Mutational analysis of a minibinder against peptidyl-tRNA hydrolase

The target is peptidyl-tRNA hydrolase from the OSLEUM clade.

Target sequence: MLRRPLLIASLGNPPPQYRNTLHSAGHTLLSSLQQTLSLPPFAKSRPHGNGLLSSGDDMTLWQSPTLMNVSGPALATAWKAFLRDLPNEDRSRAKLVVVHDELESPLGRIKARTGGSARGHNGLKSCVGSFGGMAFTRIGVGIGRPESRESRDVANYVLRKMSVVEMQKVREGVEEVVDILRKMQE

Starting sequence of the 64-residue minibinder: DDEIVEKKIEMYKNEDGNTIVLLYPRYKGDEEFSDKPDSYLIPPEQKEFSPAFLLALRVFLERK

This is the structural model for those sequences.
């Protein structure tokens, strides 16, 4: 292996009920990423926290199988299994990337960062609880925001299913995500 | 470190007949509940809360 092993995990609420909702845009982006990288179809993996797994030579994709606020324990299980499957010499250089929806960022905008606050995203908070901090790279995919700040309006917005046009804007971010991931491997 | 000092649960039917459940924390130092609650949708054909939803609710209620 010449490239750094990466586990790329998406947060979101699970299909079919929440498929392609704005709050599950991380899952939508990862599905497009799987196709772009020509990785195997996602399949449920019990050792990986019952998440949906697609493994390649140097990138492994994982989609959270749980409701948003319980994502952390599942991801921690998946991360431990991912590391266990690597040769010992590769484990210390492996990295975790967490892909999530980003309220108030323009639809489809890709932002990568390390650290920062999990405040305002309940899946990231769950992950912080399970990992004891924000020791992973985050890739936020923008989902916009409603004009209203009322909690019911925000909830309706993030639970709404994306239109075909909106899904296409999310999928267009995949090229930038691939570039970010390849740089992390260099 | 965000300490939770109060919790509120709101449940209502939306115009499509789905039950929406909102789980609001209020953090120490804040006068108001969060404007970004955990949100869940329960379709009308679902007659019982799912084990997955009950787990999510339990995790929220036990959070400090």
């Amino acid at each position: 292996m010449l490239r750094r092993p990466l586990l790329i995990a998406s947060l979101g609420n699970p299909p079919p009920q929440y498929r392609n909702t704005l709050h599950s845009a991380g899952h939508t982006l990862l599905s497009s990423l799987q196709q772009t990288l020509s990785l195997p179809p996602f399949a449920k993996s019990r050792p990986h926290g019952n998440g949906l797994l697609s493994s390649g030579d140097d990138m492994t994709l994982w989609q959270s199988p749980t409701l948003m606020n319980v994502s952390g324990p599942a991801l921690a299980t998946a991360w431990k299994a991912f590391l266990r499957d690597l040769p010992n010499e590769d484990r210390s250089r492996a990295k975790l990337v967490v892909v999530h929806d980003e309220l108030e960022s323009p639809l489809g905008r890709i932002k990568a960062r390390t650290g920062g606050s999990a405040r305002g995203h309940n899946g990231l908070k769950s992950c912080v609880g399970s990992f004891g901090g924000m020791a992973f790279t985050r890739i936020g995919v923008g989902i916009g925001r409603p004009e209203s700040r009322e909690s019911r309006d925000v909830a309706n917005y993030v639970l709404r299913k994306m239109s075909v046009v909106e899904m296409q804007k999310v999928r267009e971010g995949v090229e930038e995500v691939v570039d970010i991931l390849r740089k992390m491997q260099e | 470190d965000d300490e939770i000092v109060e919790k509120k649960i709101e449940m209502y039917k939306n115009e499509d007949g789905n039950t929406i459940v909102l789980l609001y924390p209020r953090y120490k130092g804040d006068e108001e509940f969060s404007d970004k609650p955990d949100s869940y949708l329960i379709p009308p054909e679902q007659k019982e809360f799912s084990p997955a939803f009950l787990l999510a609710l339990r995790v929220f209620l036990e959070r400090k």

All structures and binding outcomes here are computed, and none has been measured.

The first variant, p.Glu10Asp + p.Leu41Ile, is predicted to leave the stability of the complex about unchanged. On the binder's first strand, Asp10 keeps the salt bridge that glutamate makes with target Arg152. On the third strand, Ile41 keeps the backbone hydrogen bonds to target Gln17 and Tyr18 and adds side-chain contact with Tyr18 and Leu159, to no evident benefit. The starting design remains the reference, the best design so far.

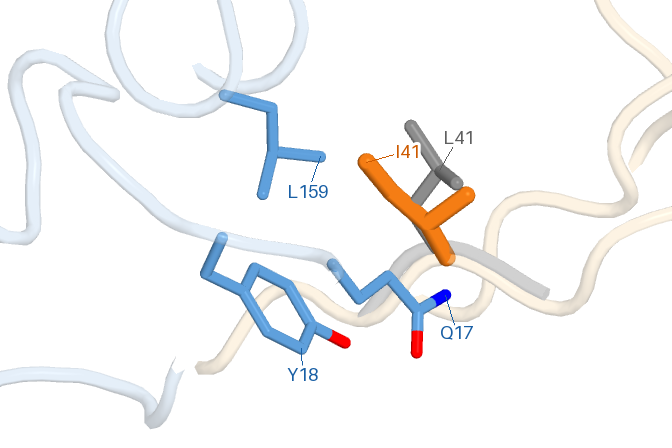
The p.Leu41Ile site with target Gln17, Tyr18 and Leu159, showing the old side chain in gray, the new one in orange and target residues in blue. Only one of the repeated predictions is pictured each time, with dashes for its possible hydrogen bonds; the text follows the consensus of the predictions, so the two can differ.

The p.Leu22Ile + p.Lys36Arg variant is expected to bind more strongly than the reference. Both positions keep their partners: Ile22, on the second strand, lies against target Arg152 and Ala155, while Arg36, in a loop, meets target Leu103 and Gly120 and forms a salt bridge with Glu104. New hydrogen bonds link binder Ser34 to target Ser151 and binder Ser39 to the backbone of target Ala155. Isoleucine's preference for strands and arginine's broader charged group could each help, but their effects cannot be separated. This variant becomes the reference.

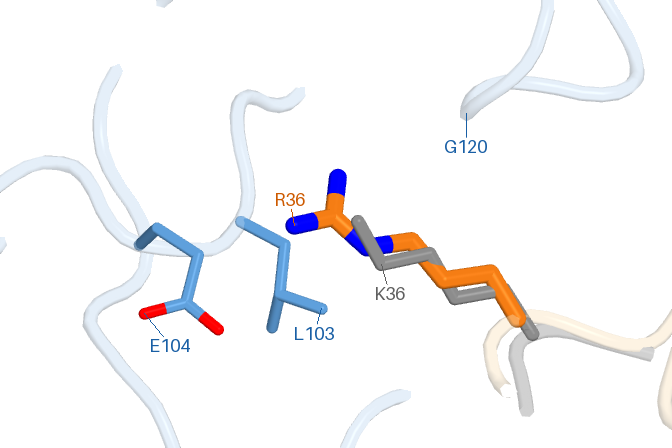
The p.Lys36Arg site with target Leu103, Glu104 and Gly120.

Against the target, the p.Pro43Val form is predicted to perform far worse than the reference. Binder Pro43, in the loop after the third strand, only grazes target Gln17, yet with valine the model finds no reliable placement for the binder. So small a contact does not explain the loss. Proline restricts the backbone and may hold the neighboring strand in its binding shape. Pro43 is retained.

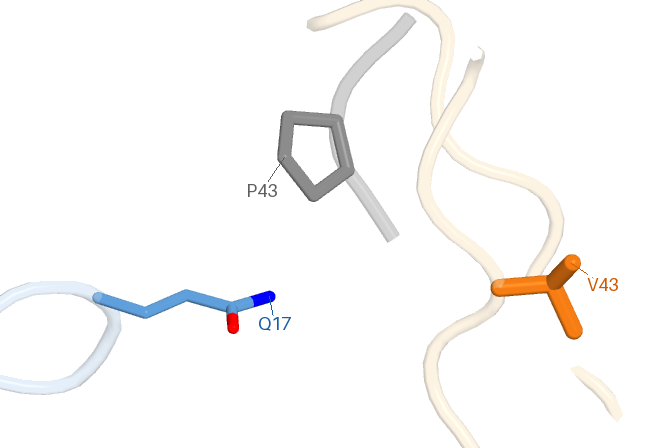
The p.Pro43Val site with target Gln17, with the variant laid onto the earlier design's pose.

The p.Tyr27Leu mutation is predicted to destabilize the complex. Tyr27, on the binder's second strand, rests against target Arg119 and Lys125, whereas leucine hardly reaches Lys125 and loses Arg119. Binder Arg36 also loses its close fit against target Gly120. Leucine may be too short and nonpolar for these long, basic side chains, and the mutation is dropped.

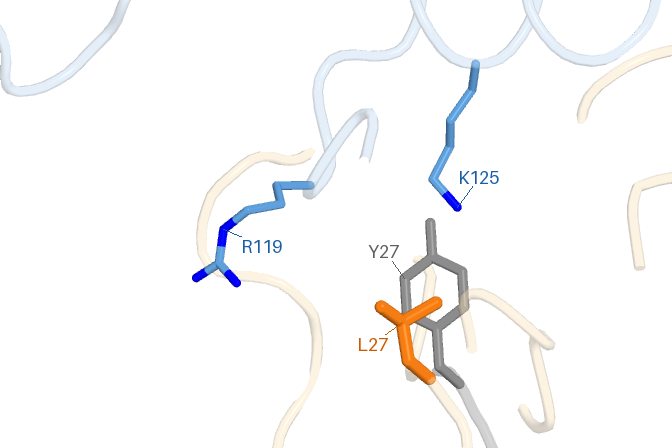
The p.Tyr27Leu site with target Arg119 and Lys125.

The p.Tyr24Ile variant is expected to show stronger binding than the reference. Isoleucine keeps this second-strand position in contact with target Ser151, and the differences appear nearby. Binder Tyr12 gains a hydrogen bond to the backbone of target Arg152 and a contact with Asn156. Binder Ile22 trades target Ala155 for Ser151, and binder Ser39 loses its hydrogen bond to Ala155. The smaller, β-branched side chain may let the sheet settle more comfortably against this target helix. The variant becomes the reference, carrying Ile22, Ile24 and Arg36.

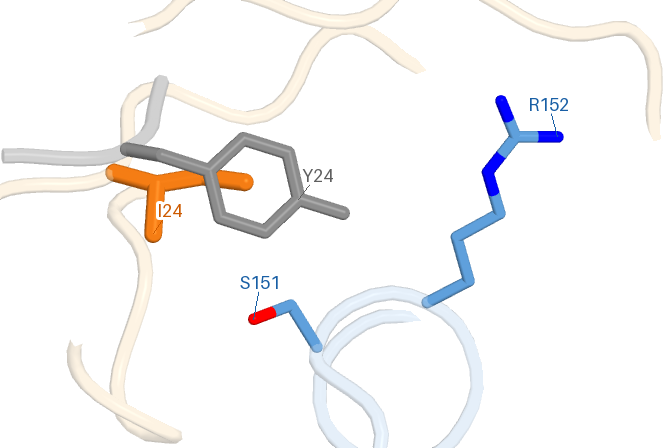
The p.Tyr24Ile site with target Ser151 and Arg152.

The p.Ala56Glu form performs far worse than the reference in the predictions. Ala56, in the binder's helix, makes a backbone hydrogen bond to target Asn69. Glutamate presses against target Leu67 and Asn69 and forms hydrogen bonds with Met68 and Asn69, while binder Ser34 and Arg36 lose theirs to target Ser151 and Gly120. Fitting a larger, charged group against this target loop probably costs more, in lost hydration and disturbed contacts, than the new bonds return. Ala56 stays.

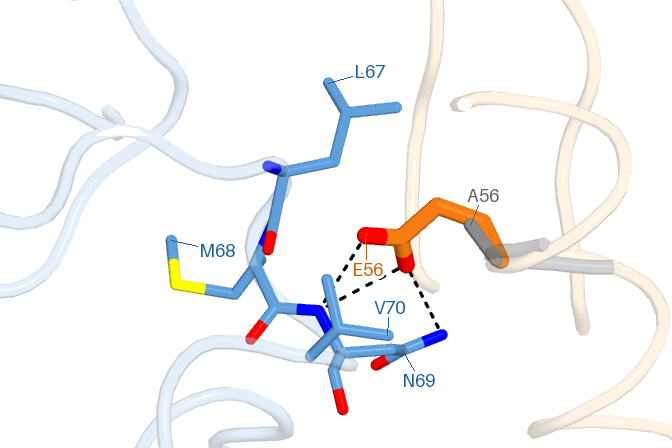
The p.Ala56Glu site with target Leu67, Met68, Asn69 and Val70.

Introduced alone, p.Leu41Ile leaves the modelled complex about as stable as before. In the current reference, binder Leu41 already lies against target Tyr18 and Leu159. Isoleucine preserves these contacts and the backbone hydrogen bonds and adds side-chain contact with target Gln17, while binder Arg36 sits less closely against target Glu104. The two isomers appear interchangeable here, and leucine is kept.

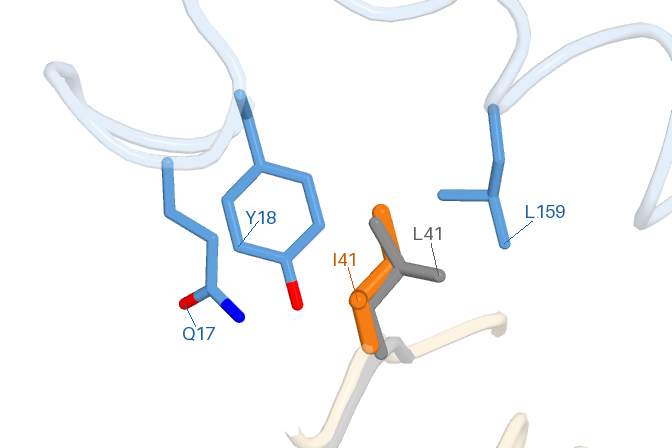
The p.Leu41Ile site with target Gln17, Tyr18 and Leu159.

The p.Ser39Phe variant is predicted to bind more weakly than the reference. Ser39, on the binder's third strand, sits against target Ala155 and Leu159, and phenylalanine extends this contact to Val154 and Val158. Although the patch is hydrophobic, the ring may be too bulky to fit without shifting the binder. Consistent with this, the salt bridge from binder Glu10 to target Arg152 disappears, as do the contacts of binder Ser34 and Asp35 with target Ser151 and Arg149. Serine is retained.

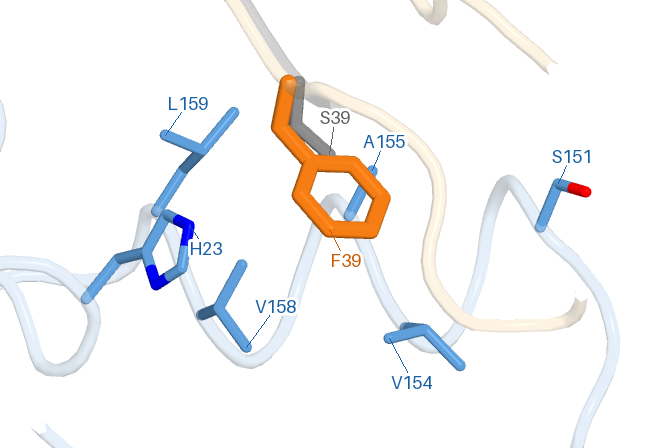
The p.Ser39Phe site with target His23, Ser151, Val154, Ala155, Val158 and Leu159.

Against the target, the p.Phe60Arg form is expected to fare far worse than the reference. Phe60, in the binder's helix, makes only marginal contact with target Asn69, but the arginine variant has no dependable bound structure. The contacts do not account for this. The aromatic ring may support the binder's own fold, a role that a flexible, charged side chain would fill poorly. The reference is unchanged.

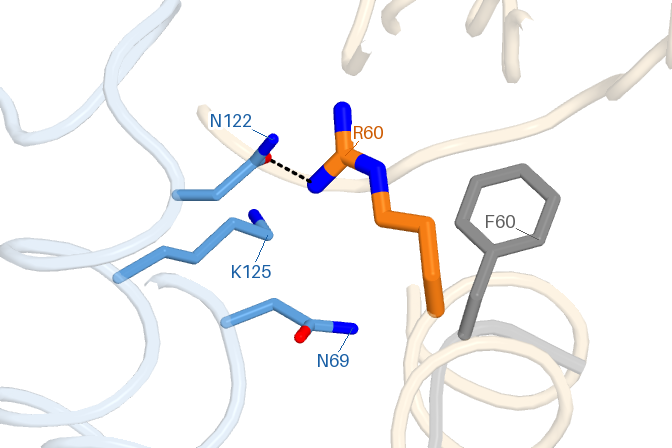
The p.Phe60Arg site with target Asn69, Asn122 and Lys125.

The p.Tyr12Trp + p.Arg63Tyr pair has little net effect on the predicted stability of the complex. On the binder's first strand, tryptophan still lies against target Arg152 but lacks tyrosine's hydrogen bonds to Asn156 and the Arg152 backbone. Near the binder's C terminus, Tyr63 keeps arginine's contact with target Lys125 without bringing a positive charge to it. Binder Arg36 loses hydrogen bonds to target Gly120 and Asn122. The mutations may offset each other or both be tolerated, and neither is carried forward.

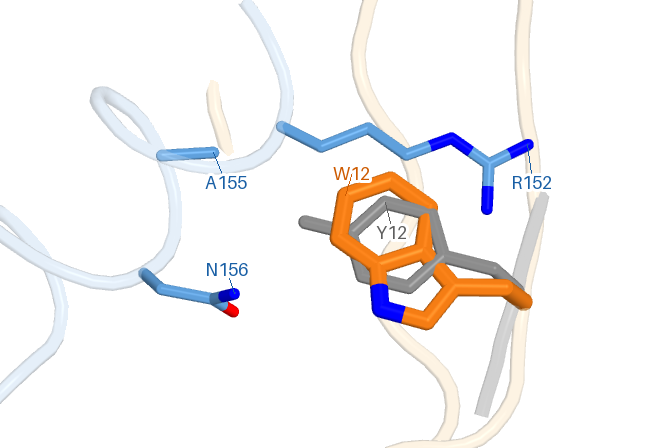
The p.Tyr12Trp site with target Arg152, Ala155 and Asn156.

The p.Leu41Ala + p.Arg63Leu variant is expected to show weaker binding than the reference. Binder Ala41 keeps the backbone hydrogen bonds to target Gln17 and Tyr18 but loses side-chain contact with Tyr18 and Leu159. Binder Leu63 no longer holds against target Lys125, and the backbone hydrogen bond between binder Arg36 and target Asn122 also goes. Either mutation could be responsible, and both are dropped.

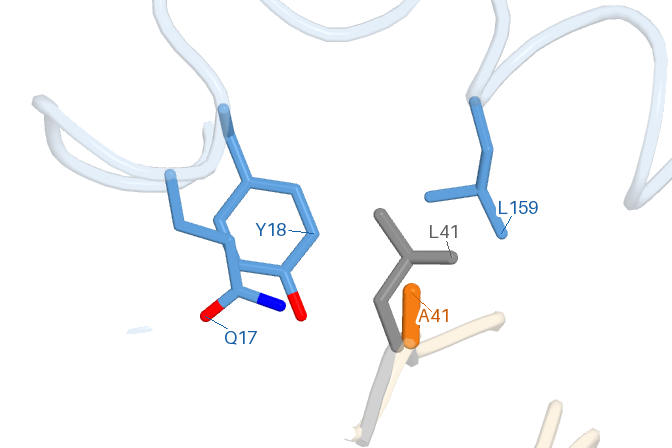
The p.Leu41Ala site with target Gln17, Tyr18 and Leu159.

The p.Tyr27Arg form is predicted to perform on a par with the reference. Tyrosine's contact with target Arg119 gives way to a positive charge near target Lys125. Binder Asp30 loses its salt bridge to Arg119, and binder Arg36 loses some contact with target Glu104 and Gly120. These changes look unfavorable and do not explain the result. Since arginine is tolerated where leucine is not, length or polarity may matter more than the Arg119 contact itself. Tyr27 stays.

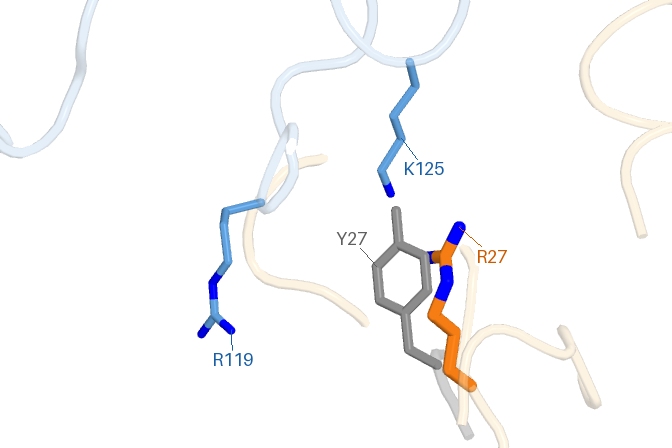
The p.Tyr27Arg site with target Arg119 and Lys125.

The p.Leu41Glu mutation leaves the computed stability of the complex about unchanged. Like alanine, glutamate gives up the side-chain contacts with target Tyr18 and Leu159 while keeping the backbone hydrogen bonds to Gln17 and Tyr18. Binder position 41 therefore seems to act mainly through its backbone. The decline with p.Leu41Ala + p.Arg63Leu may instead stem from position 63 or from something particular to alanine, such as its low strand propensity. Leucine is kept.

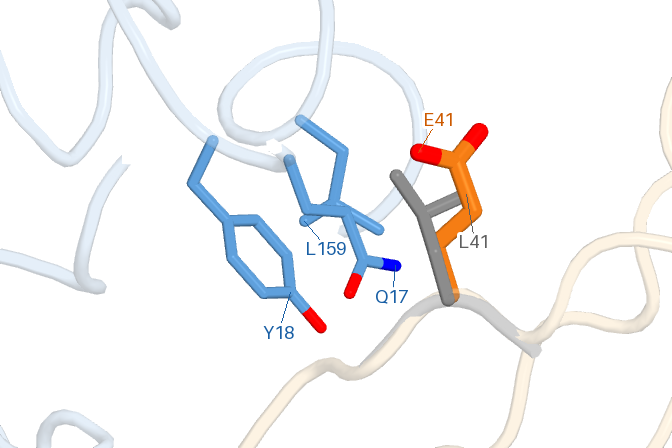
The p.Leu41Glu site with target Gln17, Tyr18 and Leu159.

The p.Phe60Thr variant is expected to bind more weakly than the reference. Threonine forms a hydrogen bond with target Asn69, which phenylalanine only brushes, but binder Asp38 loses its own hold on Asn69. Binder Arg36 also loses its backbone hydrogen bond to target Asn122. As both polar replacements are predicted to do harm, the bulky hydrophobic ring probably helps organize this part of the binder. Phe60 is retained.

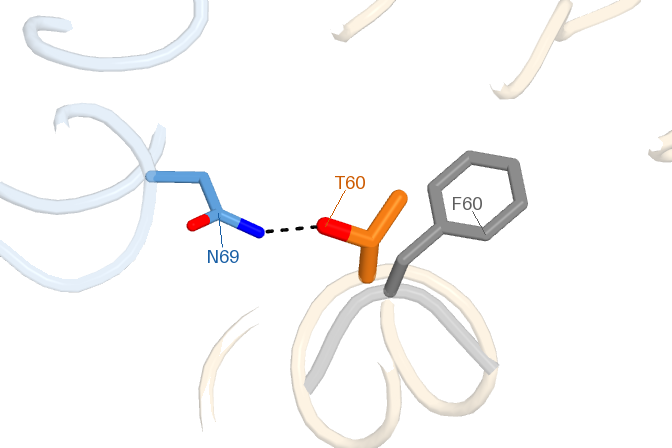
The p.Phe60Thr site with target Asn69.

On its own, the p.Glu10Asp form performs about as well as the reference in the predictions. The shorter acid again keeps the salt bridge to target Arg152. Binder Ile22 and Arg63 gain contacts with target Ala155 and Asn122, respectively, while binder Ser34 loses its hydrogen bond to target Ser151. Either acid seems able to reach the flexible arginine, and glutamate stays.

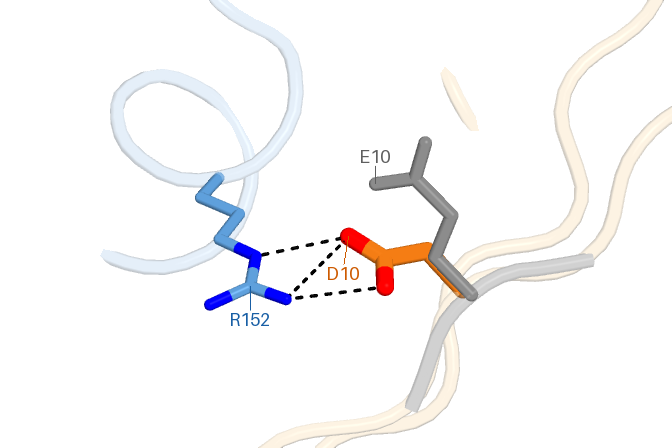
The p.Glu10Asp site with target Arg152.

The p.Tyr40Phe mutation is predicted to stabilize the complex. On the binder's third strand, the ring still lies against target Leu67, and removing the hydroxyl removes only the hydrogen bond to target Asn69. No new contact explains the gain. The hydroxyl may cost more to strip of water than its hydrogen bond repays, so that a purely hydrophobic ring suits the site better. This variant becomes the reference.

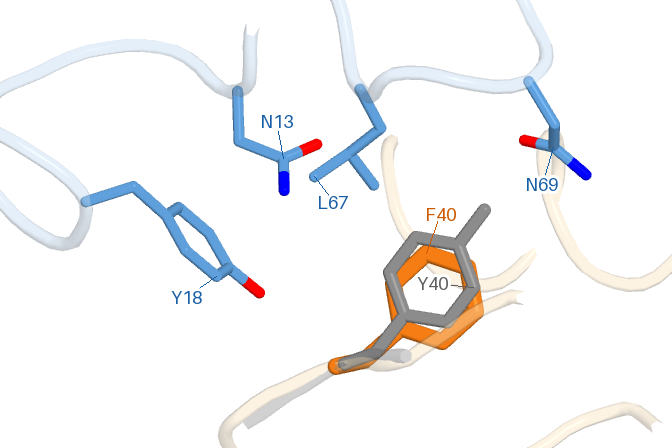
The p.Tyr40Phe site with target Asn13, Tyr18, Leu67 and Asn69.

The p.Asp2Ser + p.Asp38Leu variant is expected to show binding on par with the reference. Near the binder's N terminus, serine gives up aspartate's salt bridge to target Lys125. On the third strand, Leu38 still fits against target Asn69 and Asn122 but cannot make aspartate's hydrogen bonds to them. Binder Arg36 shifts a hydrogen bond from the backbone of target Gly120 to that of Arg119, and binder Pro37 gains contact with target Val154. The lost polar interactions appear dispensable or compensated in this combination, and neither mutation is adopted.

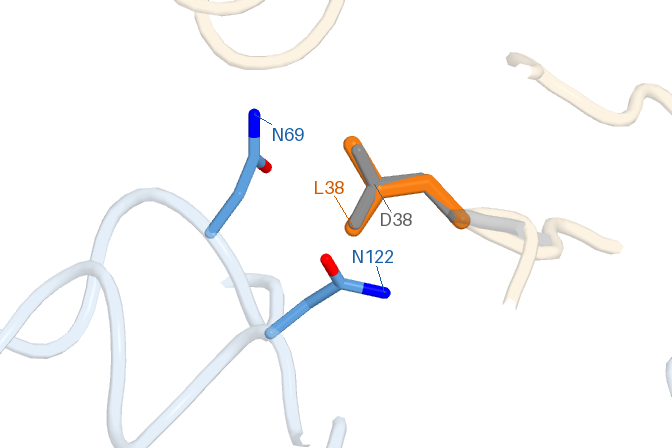
The p.Asp38Leu site with target Asn69 and Asn122.

The best design overall is p.Leu22Ile + p.Tyr24Ile + p.Lys36Arg + p.Tyr40Phe. It is predicted to bind far better than the starting design, and its interface is modelled with confidence.

Final sequence: DDEIVEKKIEMYKNEDGNTIVILIPRYKGDEEFSDRPDSFLIPPEQKEFSPAFLLALRVFLERK

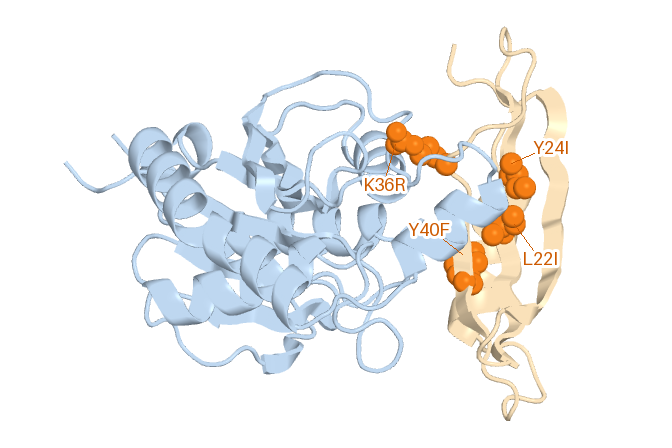
The whole final complex, with the target in pale blue, the binder in pale orange and the side chains that differ from the start as orange spheres.

For this target, the predictions favor a binder whose third strand makes backbone hydrogen bonds from position 41 to target Gln17 and Tyr18, with leucine, isoleucine or glutamate serving about equally. They favor phenylalanine over tyrosine at binder position 40, against target Leu67, and compact isoleucine at position 24, against target Ser151. Ile22 and Arg36 are favored as a pair, the first meeting target Ser151 and Arg152 and the second pairing with target Glu104. Either acid at binder position 10 suits target Arg152, and tyrosine or arginine at position 27 suits the area around target Arg119 and Lys125.

The predictions also favor keeping the small Ser39 and Ala56, as well as Pro43 and Phe60, which hardly contact the target but may maintain the binder's shape. They disfavor leucine at binder position 27, a bulky ring at 39, valine at 43, glutamate at 56 and polar replacements at 60. Extra contacts at a single position are a poor guide here, since they can come with losses elsewhere in the interface.